# Nanobody substitutions at the surface of ribosomal protein bL25

The site on large ribosomal subunit protein bL25 from Francisella tularensis subsp. holarctica posed a mixed chemical problem. Strands bearing both nonpolar and polar side chains lay beside a glutamate-rich loop and an arginine-rich helix, and a 122-residue nanobody had to accommodate them together. All structures and binding effects described here came from computation, not experiment.

Target sequence: MANFVLKAEKREDLGTGASRRLRRAGKIPAVIYGGEKEAVSVLLDHDKVLHSTEDKEFFSSEITLDIDGKQEKVIIKALQRHPYKVKLIHADFMRV

Starting nanobody sequence: QVQLQESGGGLVQPGGSLRLSCAASGFTGNVLITSWVRQAPGEGREWVSYIPVLYDPPYYARSVKGRFTIARDNVKNTLYLLMDSLKSDDTAVYYCARDTYDFDTGYYRKHWGQGTQVTVSS

Co-folded model of the target and the binder:
Amino acid sequence: MANFVLKAEKREDLGTGASRRLRRAGKIPAVIYGGEKEAVSVLLDHDKVLHSTEDKEFFSSEITLDIDGKQEKVIIKALQRHPYKVKLIHADFMRV
Amino acid sequence: QVQLQESGGGLVQPGGSLRLSCAASGFTGNVLITSWVRQAPGEGREWVSYIPVLYDPPYYARSVKGRFTIARDNVKNTLYLLMDSLKSDDTAVYYCARDTYDFDTGYYRKHWGQGTQVTVSS
Repeated sequence: MANFVLKAEKREDLGTGASRRLRRAGKIPAVIYGGEKEAVSVLLDHDKVLHSTEDKEFFSSEITLDIDGKQEKVIIKALQRHPYKVKLIHADFMRV
Repeated sequence: QVQLQESGGGLVQPGGSLRLSCAASGFTGNVLITSWVRQAPGEGREWVSYIPVLYDPPYYARSVKGRFTIARDNVKNTLYLLMDSLKSDDTAVYYCARDTYDFDTGYYRKHWGQGTQVTVSS
């Protein structure tokens, strides 16, 4: 079984768009849901996620998300890719 | 201008039913998730139900599972909460929320409606 670990940071609604935009560079948004818990919006490193998708096992394996130092076990449920750029748009993870 | 407007709240007897609506307008960028959240008097906000945008089944808080149904109508750009078997503990202001991400600007934002009051009393 492949062992995937991805770092994530929780999203906060910030008042300044320019500062948020700069901090969000190179990130992909994702939502973590299920497990009878509230959904959590996070950001992951875009290139780390893209690299993980090159391994076919990523889509069938448990993934450990390290969310600001706290770990959750998930599976990837959906991934939206840009139609014309080598770019991920957002991902859905479900708690296991 | 982004706007979420809830409607359909009211006074209902225990065991009764209501349908809440949340009309959305002015949204640009990617919608990540749509949800219902409630706040009872003197309490913090409690999540009720949500739908991830990418075709997964809806999710419900344990306290409402089996009694509430969330549904999304993309043609009308409206989120619904169908509430059955209502109990006094369901009394709260109900808010819809929408998380968005603008891929080109990198803006993330959680949008809230103004809420609709649901009161369940005998």

Residues were numbered sequentially along each chain, without an antibody numbering scheme. Each mutant was made by substitution in the best design so far.

## The CDR3 contact and the edge of CDR2

The p.Asp104Glu substitution lengthened a CDR3 residue that had no stable target contact. Incorporating it did not alter predicted affinity, and the starting design was kept. Glu104 also lacked a partner, suggesting that the extra methylene brought nothing within reach.

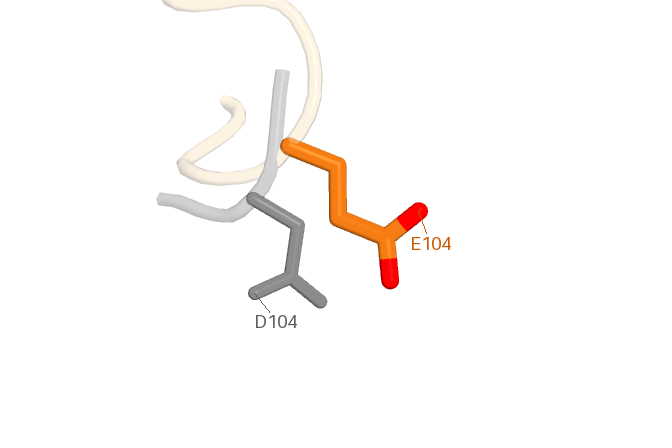
Close-up of p.Asp104Glu, with the old side chain gray and the new one orange; target residues, blue in other views, were too distant to draw. Throughout, dashed lines are the polar contacts of just the one model drawn; a bond that most other predictions lack is treated as absent in the text.

In p.Asp99Gln/p.Tyr107Leu, the original aspartate had hydrogen-bonded to target Ser41, while the tyrosine had rested against target Gly17 and Arg21 and hydrogen-bonded to the latter. The pair was unfavorable for modelled binding and was dropped. No reliable pose emerged; lost hydrogen bonding was a plausible cause, but neither substitution could be singled out.

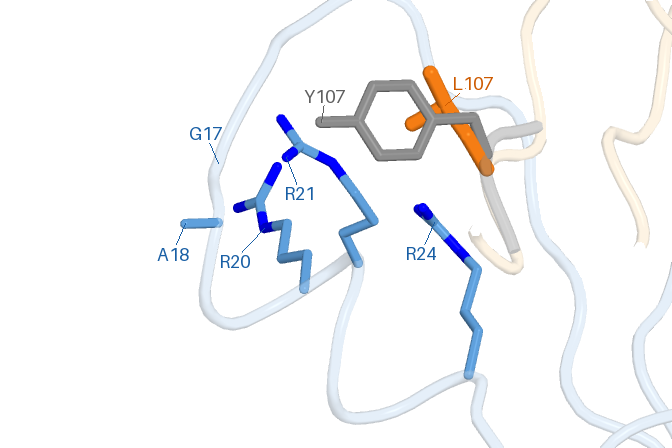
The p.Tyr107Leu substitution beside target Gly17, Arg20 and Arg21.

In CDR2, p.Asp56Met replaced an aspartate without a lasting contact. By the model's reckoning, the mutant bound about as well as the starting design, which was retained. Met56 lay against target Tyr33 and Lys77, but this added packing apparently offered no net benefit.

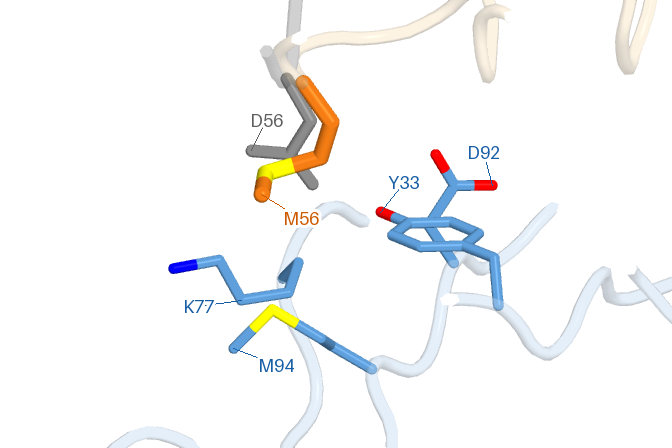
The p.Asp56Met substitution near target Tyr33 and Lys77.

## CDR3 between the strands and the helix

The p.Tyr108Asn substitution removed a tyrosine that had packed against target Arg11 and Ser41, hydrogen-bonding to that serine and, through its own backbone, to target Arg20. Predicted affinity rose sharply, and the mutant became the best design so far. Asn108 settled against target Ser41 and Leu43 and hydrogen-bonded to the backbone of target Val42, while binder Tyr101 also reached Leu43. A smaller side chain probably let CDR3 sit more closely against this strand.

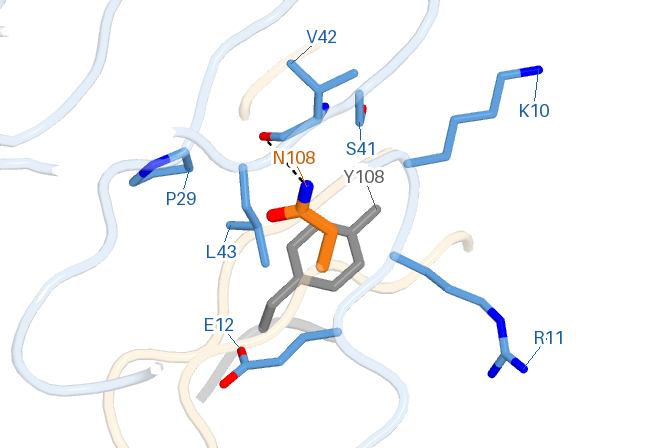
The p.Tyr108Asn substitution with target Arg11, Ser41, Val42 and Leu43.

In p.Pro57Glu/p.Tyr101Phe/p.Thr105Asp, the proline had lacked a stable contact, the tyrosine had covered target Pro29 and Leu43, and the threonine had grazed target Arg20 and Arg24. Incorporating all three left computed affinity essentially unchanged, and none was kept. Phe101 preserved the ring's contacts, suggesting that the hydroxyl was dispensable. Glu57 found no partner, and Asp105 only brushed target Arg21 and Arg24.

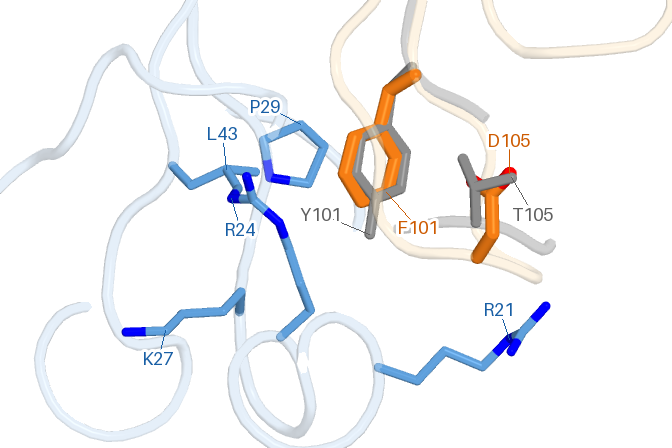
The p.Tyr101Phe/p.Thr105Asp substitutions with target Arg21, Arg24, Pro29 and Leu43.

The p.Asp104Glu/p.Thr105Asp mutant replaced the same lightly engaged threonine and an aspartate whose backbone now hydrogen-bonded to target Arg24. The combination was unfavorable for predicted binding and was discarded. Both new residues made backbone hydrogen bonds to target Arg21, but neither formed a salt bridge. The loop may have shifted without gaining any compensating charge pairing.

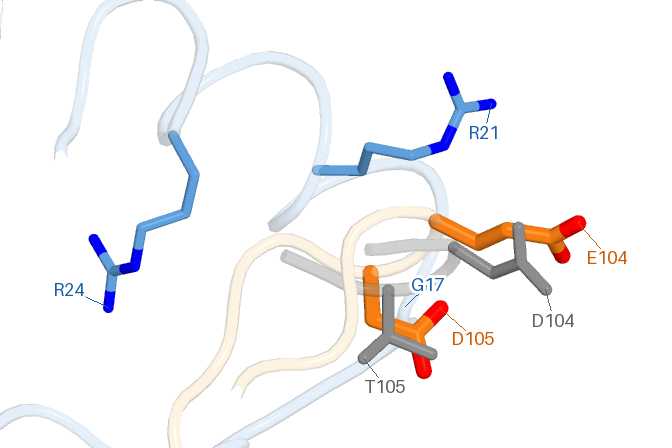
The p.Asp104Glu/p.Thr105Asp substitutions near target Gly17, Arg21 and Arg24.

On its own, p.Thr105Asp changed the threonine that had skimmed target Arg20 and Arg24. The model rated this mutant a weaker binder than the best design so far, and it was set aside. Asp105 touched target Ser19 and approached the similarly charged target Asp13. Repulsion may have contributed, although the tolerated triple mutant suggested that any penalty depended on the surrounding sequence.

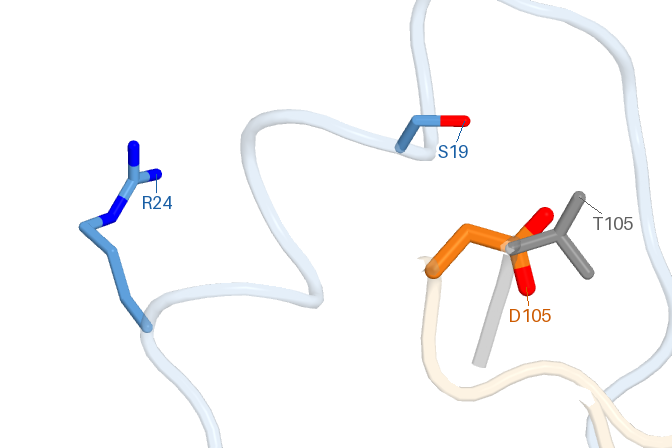
The p.Thr105Asp substitution beside target Ser19 and Arg24.

Next, p.Asp104Glu was made alone in the Asn108 background, where the aspartate's backbone bonded to target Arg24. Predicted affinity stayed about the same, and the substitution was not kept. Glu104 had no persistent contact, implying that the backbone bond was minor or readily replaced.

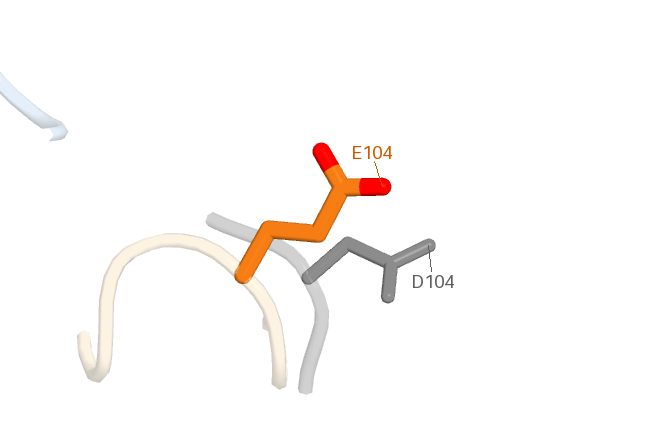
The p.Asp104Glu substitution, with no target residue near enough to draw.

In p.Tyr55Asp/p.Asn108Asp, the CDR2 tyrosine had packed against and hydrogen-bonded to target Lys77, while the asparagine had engaged target Ser41, Val42 and Leu43. Incorporating both aspartates greatly reduced predicted affinity, and they were rejected. The complex could not be modelled with confidence. A carboxylate at binder position 108 would lack the amide's hydrogen-bond donor and be costly to bury, but loss of the tyrosine could also have mattered.

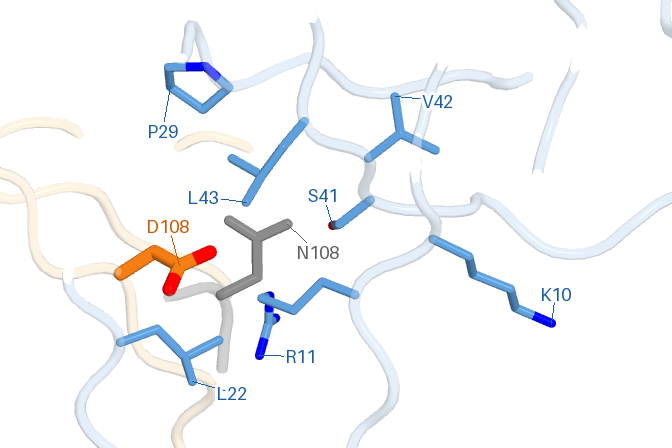
The p.Asn108Asp substitution with target Pro29, Ser41, Val42 and Leu43.

The p.Asp104Gln substitution neutralized the residue whose backbone bonded to target Arg24. It was neutral for modelled binding and was not adopted. Gln104 made only glancing contact with target Arg21, so a negative charge seemed unnecessary here.

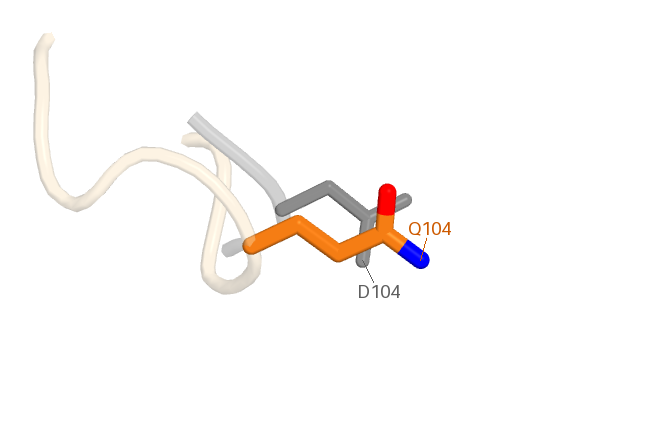
The p.Asp104Gln substitution, with no target residue in drawing range.

With p.Gly106Arg, a long cationic side chain replaced a glycine that had lightly touched target Arg24 and Leu43. By the model's estimate, the mutant bound more weakly than the best design so far, so glycine stayed. Arg106 lay against target Arg24 and near target Lys87. Crowding of positive charges, or loss of glycine's backbone freedom, could have explained the decline.

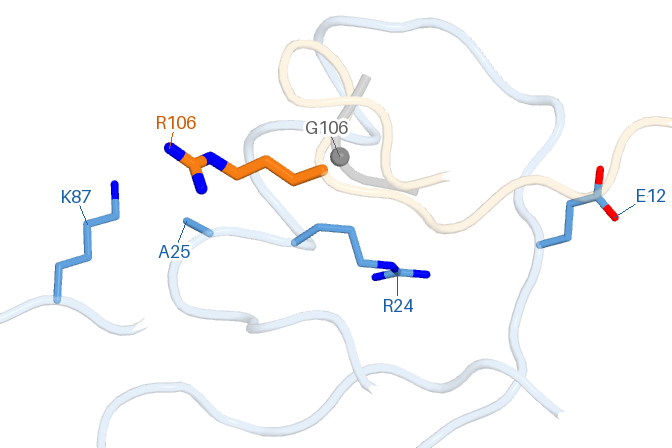
The p.Gly106Arg substitution near target Arg24 and Lys87.

In p.Asp104Glu/p.Thr105Asp/p.Asn108Ile, the aspartate's backbone had bonded to target Arg24, and the threonine had grazed target Arg20 and Arg24. The asparagine had contacted target Ser41 and Leu43 and bonded to the Val42 backbone. Predicted affinity went up, making this mutant the best design so far. Ile108 packed across target Ser41, Val42 and Leu43, whereas Glu104 had no stable contact and Asp105 merely brushed target Arg20 and Arg23. Nonpolar packing by isoleucine was the likeliest reason, since the other two substitutions had been unfavorable as a pair.

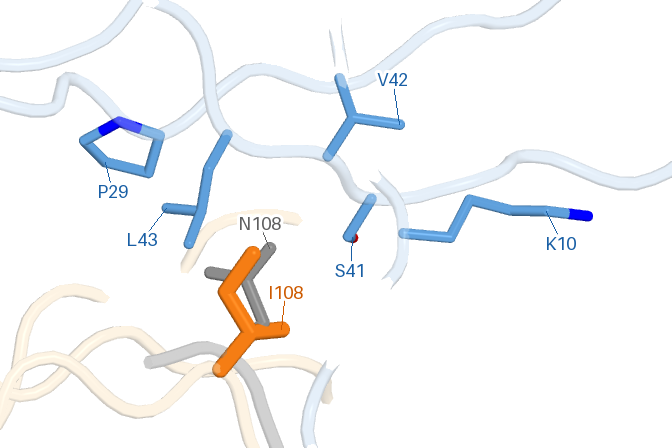
The p.Asn108Ile substitution with target Pro29, Ser41, Val42 and Leu43.

The p.Glu104Asp/p.Asp105Thr mutant reverted those two scarcely engaged residues. Incorporating the reversions did not appreciably alter predicted affinity, so Glu104 and Asp105 remained. Asp104 regained its backbone bond to target Arg24, and Thr105 rested on target Arg20. Because this mutant differed from the Asn108 design only at position 108, it supported isoleucine as the source of the preceding gain.

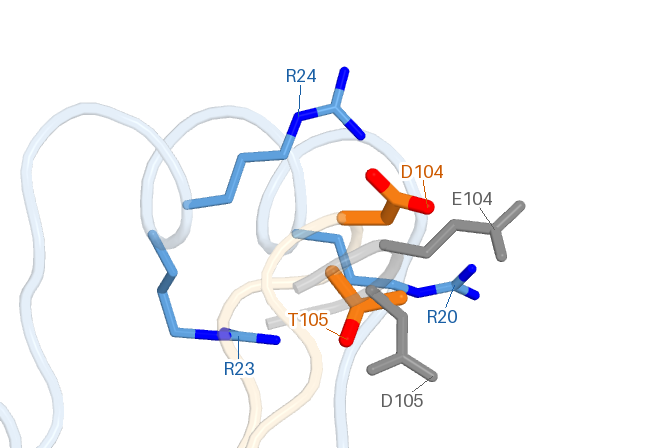
The p.Glu104Asp/p.Asp105Thr substitutions beside target Arg20, Arg23 and Arg24.

In p.Tyr101Met/p.Glu104Lys, the tyrosine had covered target Pro29 and Leu43, while the glutamate had no regular partner. The pair was unfavorable for computed binding and was dropped. Met101 kept contact with target Pro29 but not Leu43, and Lys104 just reached target Arg21. Reduced packing, added positive charge near the basic helix, or both may have been responsible.

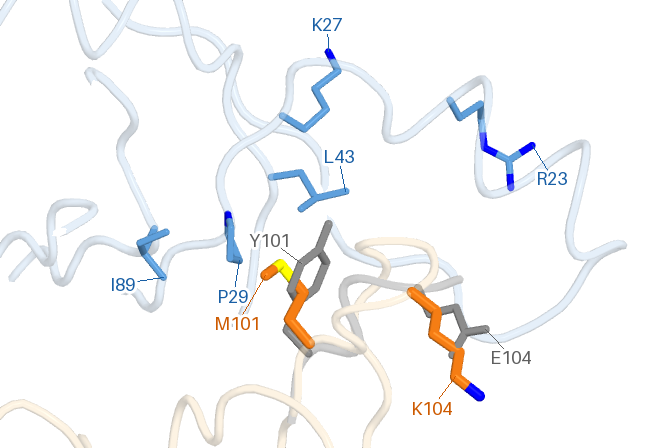
The p.Tyr101Met/p.Glu104Lys substitutions with target Arg23, Pro29 and Leu43.

The p.Tyr107Asp substitution replaced a tyrosine that now leaned on target Leu14 and hydrogen-bonded to its backbone. The model judged the mutant about as good a binder as the best design so far, and tyrosine was retained. Asp107 formed salt bridges with target Arg20 and Arg24, and binder Asp105 paired with target Arg21. These ion pairs may only have offset the lost ring contact and the cost of desolvating the charges.

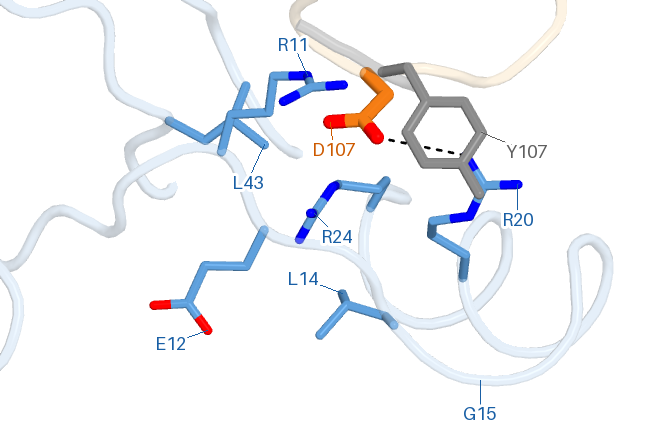
The p.Tyr107Asp substitution with target Leu14, Arg20 and Arg24.

The p.Glu104Leu/p.Asp105Gln mutant removed two acids, the first unengaged and the second just touching target Arg20 and Arg23. Predicted affinity held roughly level, and the mutant was not carried forward. Neither new residue made a lasting contact, consistent with both lying outside the core interface.

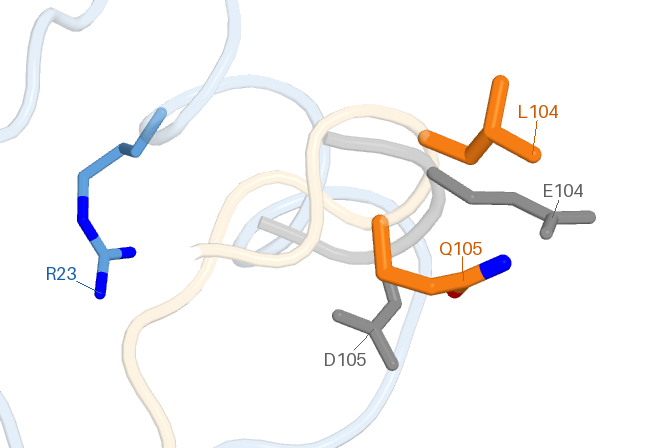
The p.Glu104Leu/p.Asp105Gln substitutions near target Arg23.

## The CDR2 edge

In p.Tyr55Val/p.Pro57Glu, neither original residue held a stable target contact in the best design so far. Incorporating the pair boosted predicted affinity, and both substitutions were kept. Val55 packed against target Lys77 while Glu57 formed a salt bridge with it, plausibly complementing both the lysine's hydrocarbon stem and its charged tip. Neither substitution was tested alone, and Glu57 had found no partner in an earlier mutant, so the gain could be assigned only to the pair.

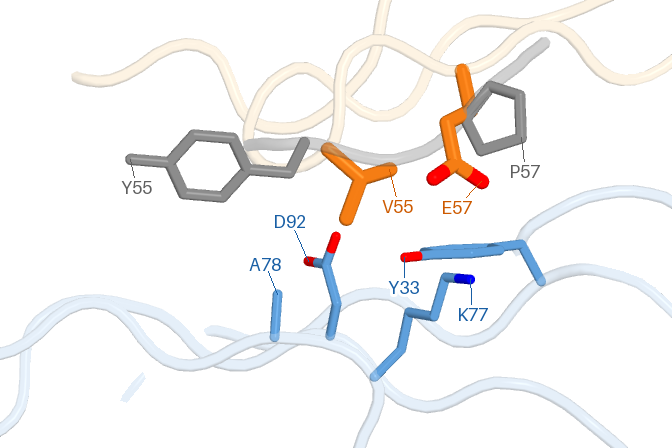
The p.Tyr55Val/p.Pro57Glu substitutions with target Tyr33 and Lys77.

## The interface as a whole

The best design overall carried p.Tyr55Val/p.Pro57Glu/p.Asp104Glu/p.Thr105Asp/p.Tyr108Ile relative to the starting nanobody. It was predicted to bind far better than the start, and its interface was modelled with confidence.

Final nanobody sequence: QVQLQESGGGLVQPGGSLRLSCAASGFTGNVLITSWVRQAPGEGREWVSYIPVLVDEPYYARSVKGRFTIARDNVKNTLYLLMDSLKSDDTAVYYCARDTYDFEDGYIRKHWGQGTQVTVSS

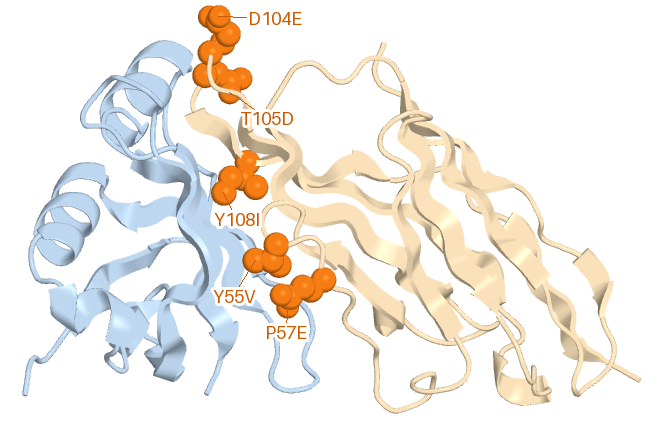
The final complex, with the target pale blue, the binder pale orange and side chains that differ from the start as orange spheres.

The predictions favored a binder that covered the target's strands with nonpolar and aromatic side chains. Binder Leu32 lay on target Pro29, Val31 and His90, and binder Leu54 on target Ala78 to Gln80, His90 and Asp92. Binder Trp47, Tyr50, Pro52 and Tyr59 lined the target segment from Tyr33 to Ala39. Binder Arg62 paired with target Glu36, and binder Asp99 hydrogen-bonded to target Ser41. None of these positions was varied alone, so their importance was inferred from contacts.

Among the varied binder positions, the clearest predicted preference was at 108, where a compact nonpolar side chain suited target Ser41 to Leu43: isoleucine ranked above asparagine, and asparagine far above tyrosine. The predictions also favored binder Val55 together with Glu57 around target Lys77, glycine over arginine at 106 and, less certainly, an aromatic ring at 101. Position 104 tolerated varied side chains, position 105 depended on context, and position 107 accepted tyrosine or aspartate.

The modelled results argued against adding positive charge to CDR3 near the arginine-rich helix, and against p.Asp99Gln/p.Tyr107Leu and especially p.Tyr55Asp/p.Asn108Asp. Extra salt bridges to that helix brought no predicted advantage; the gains accompanied changes facing the target's strands.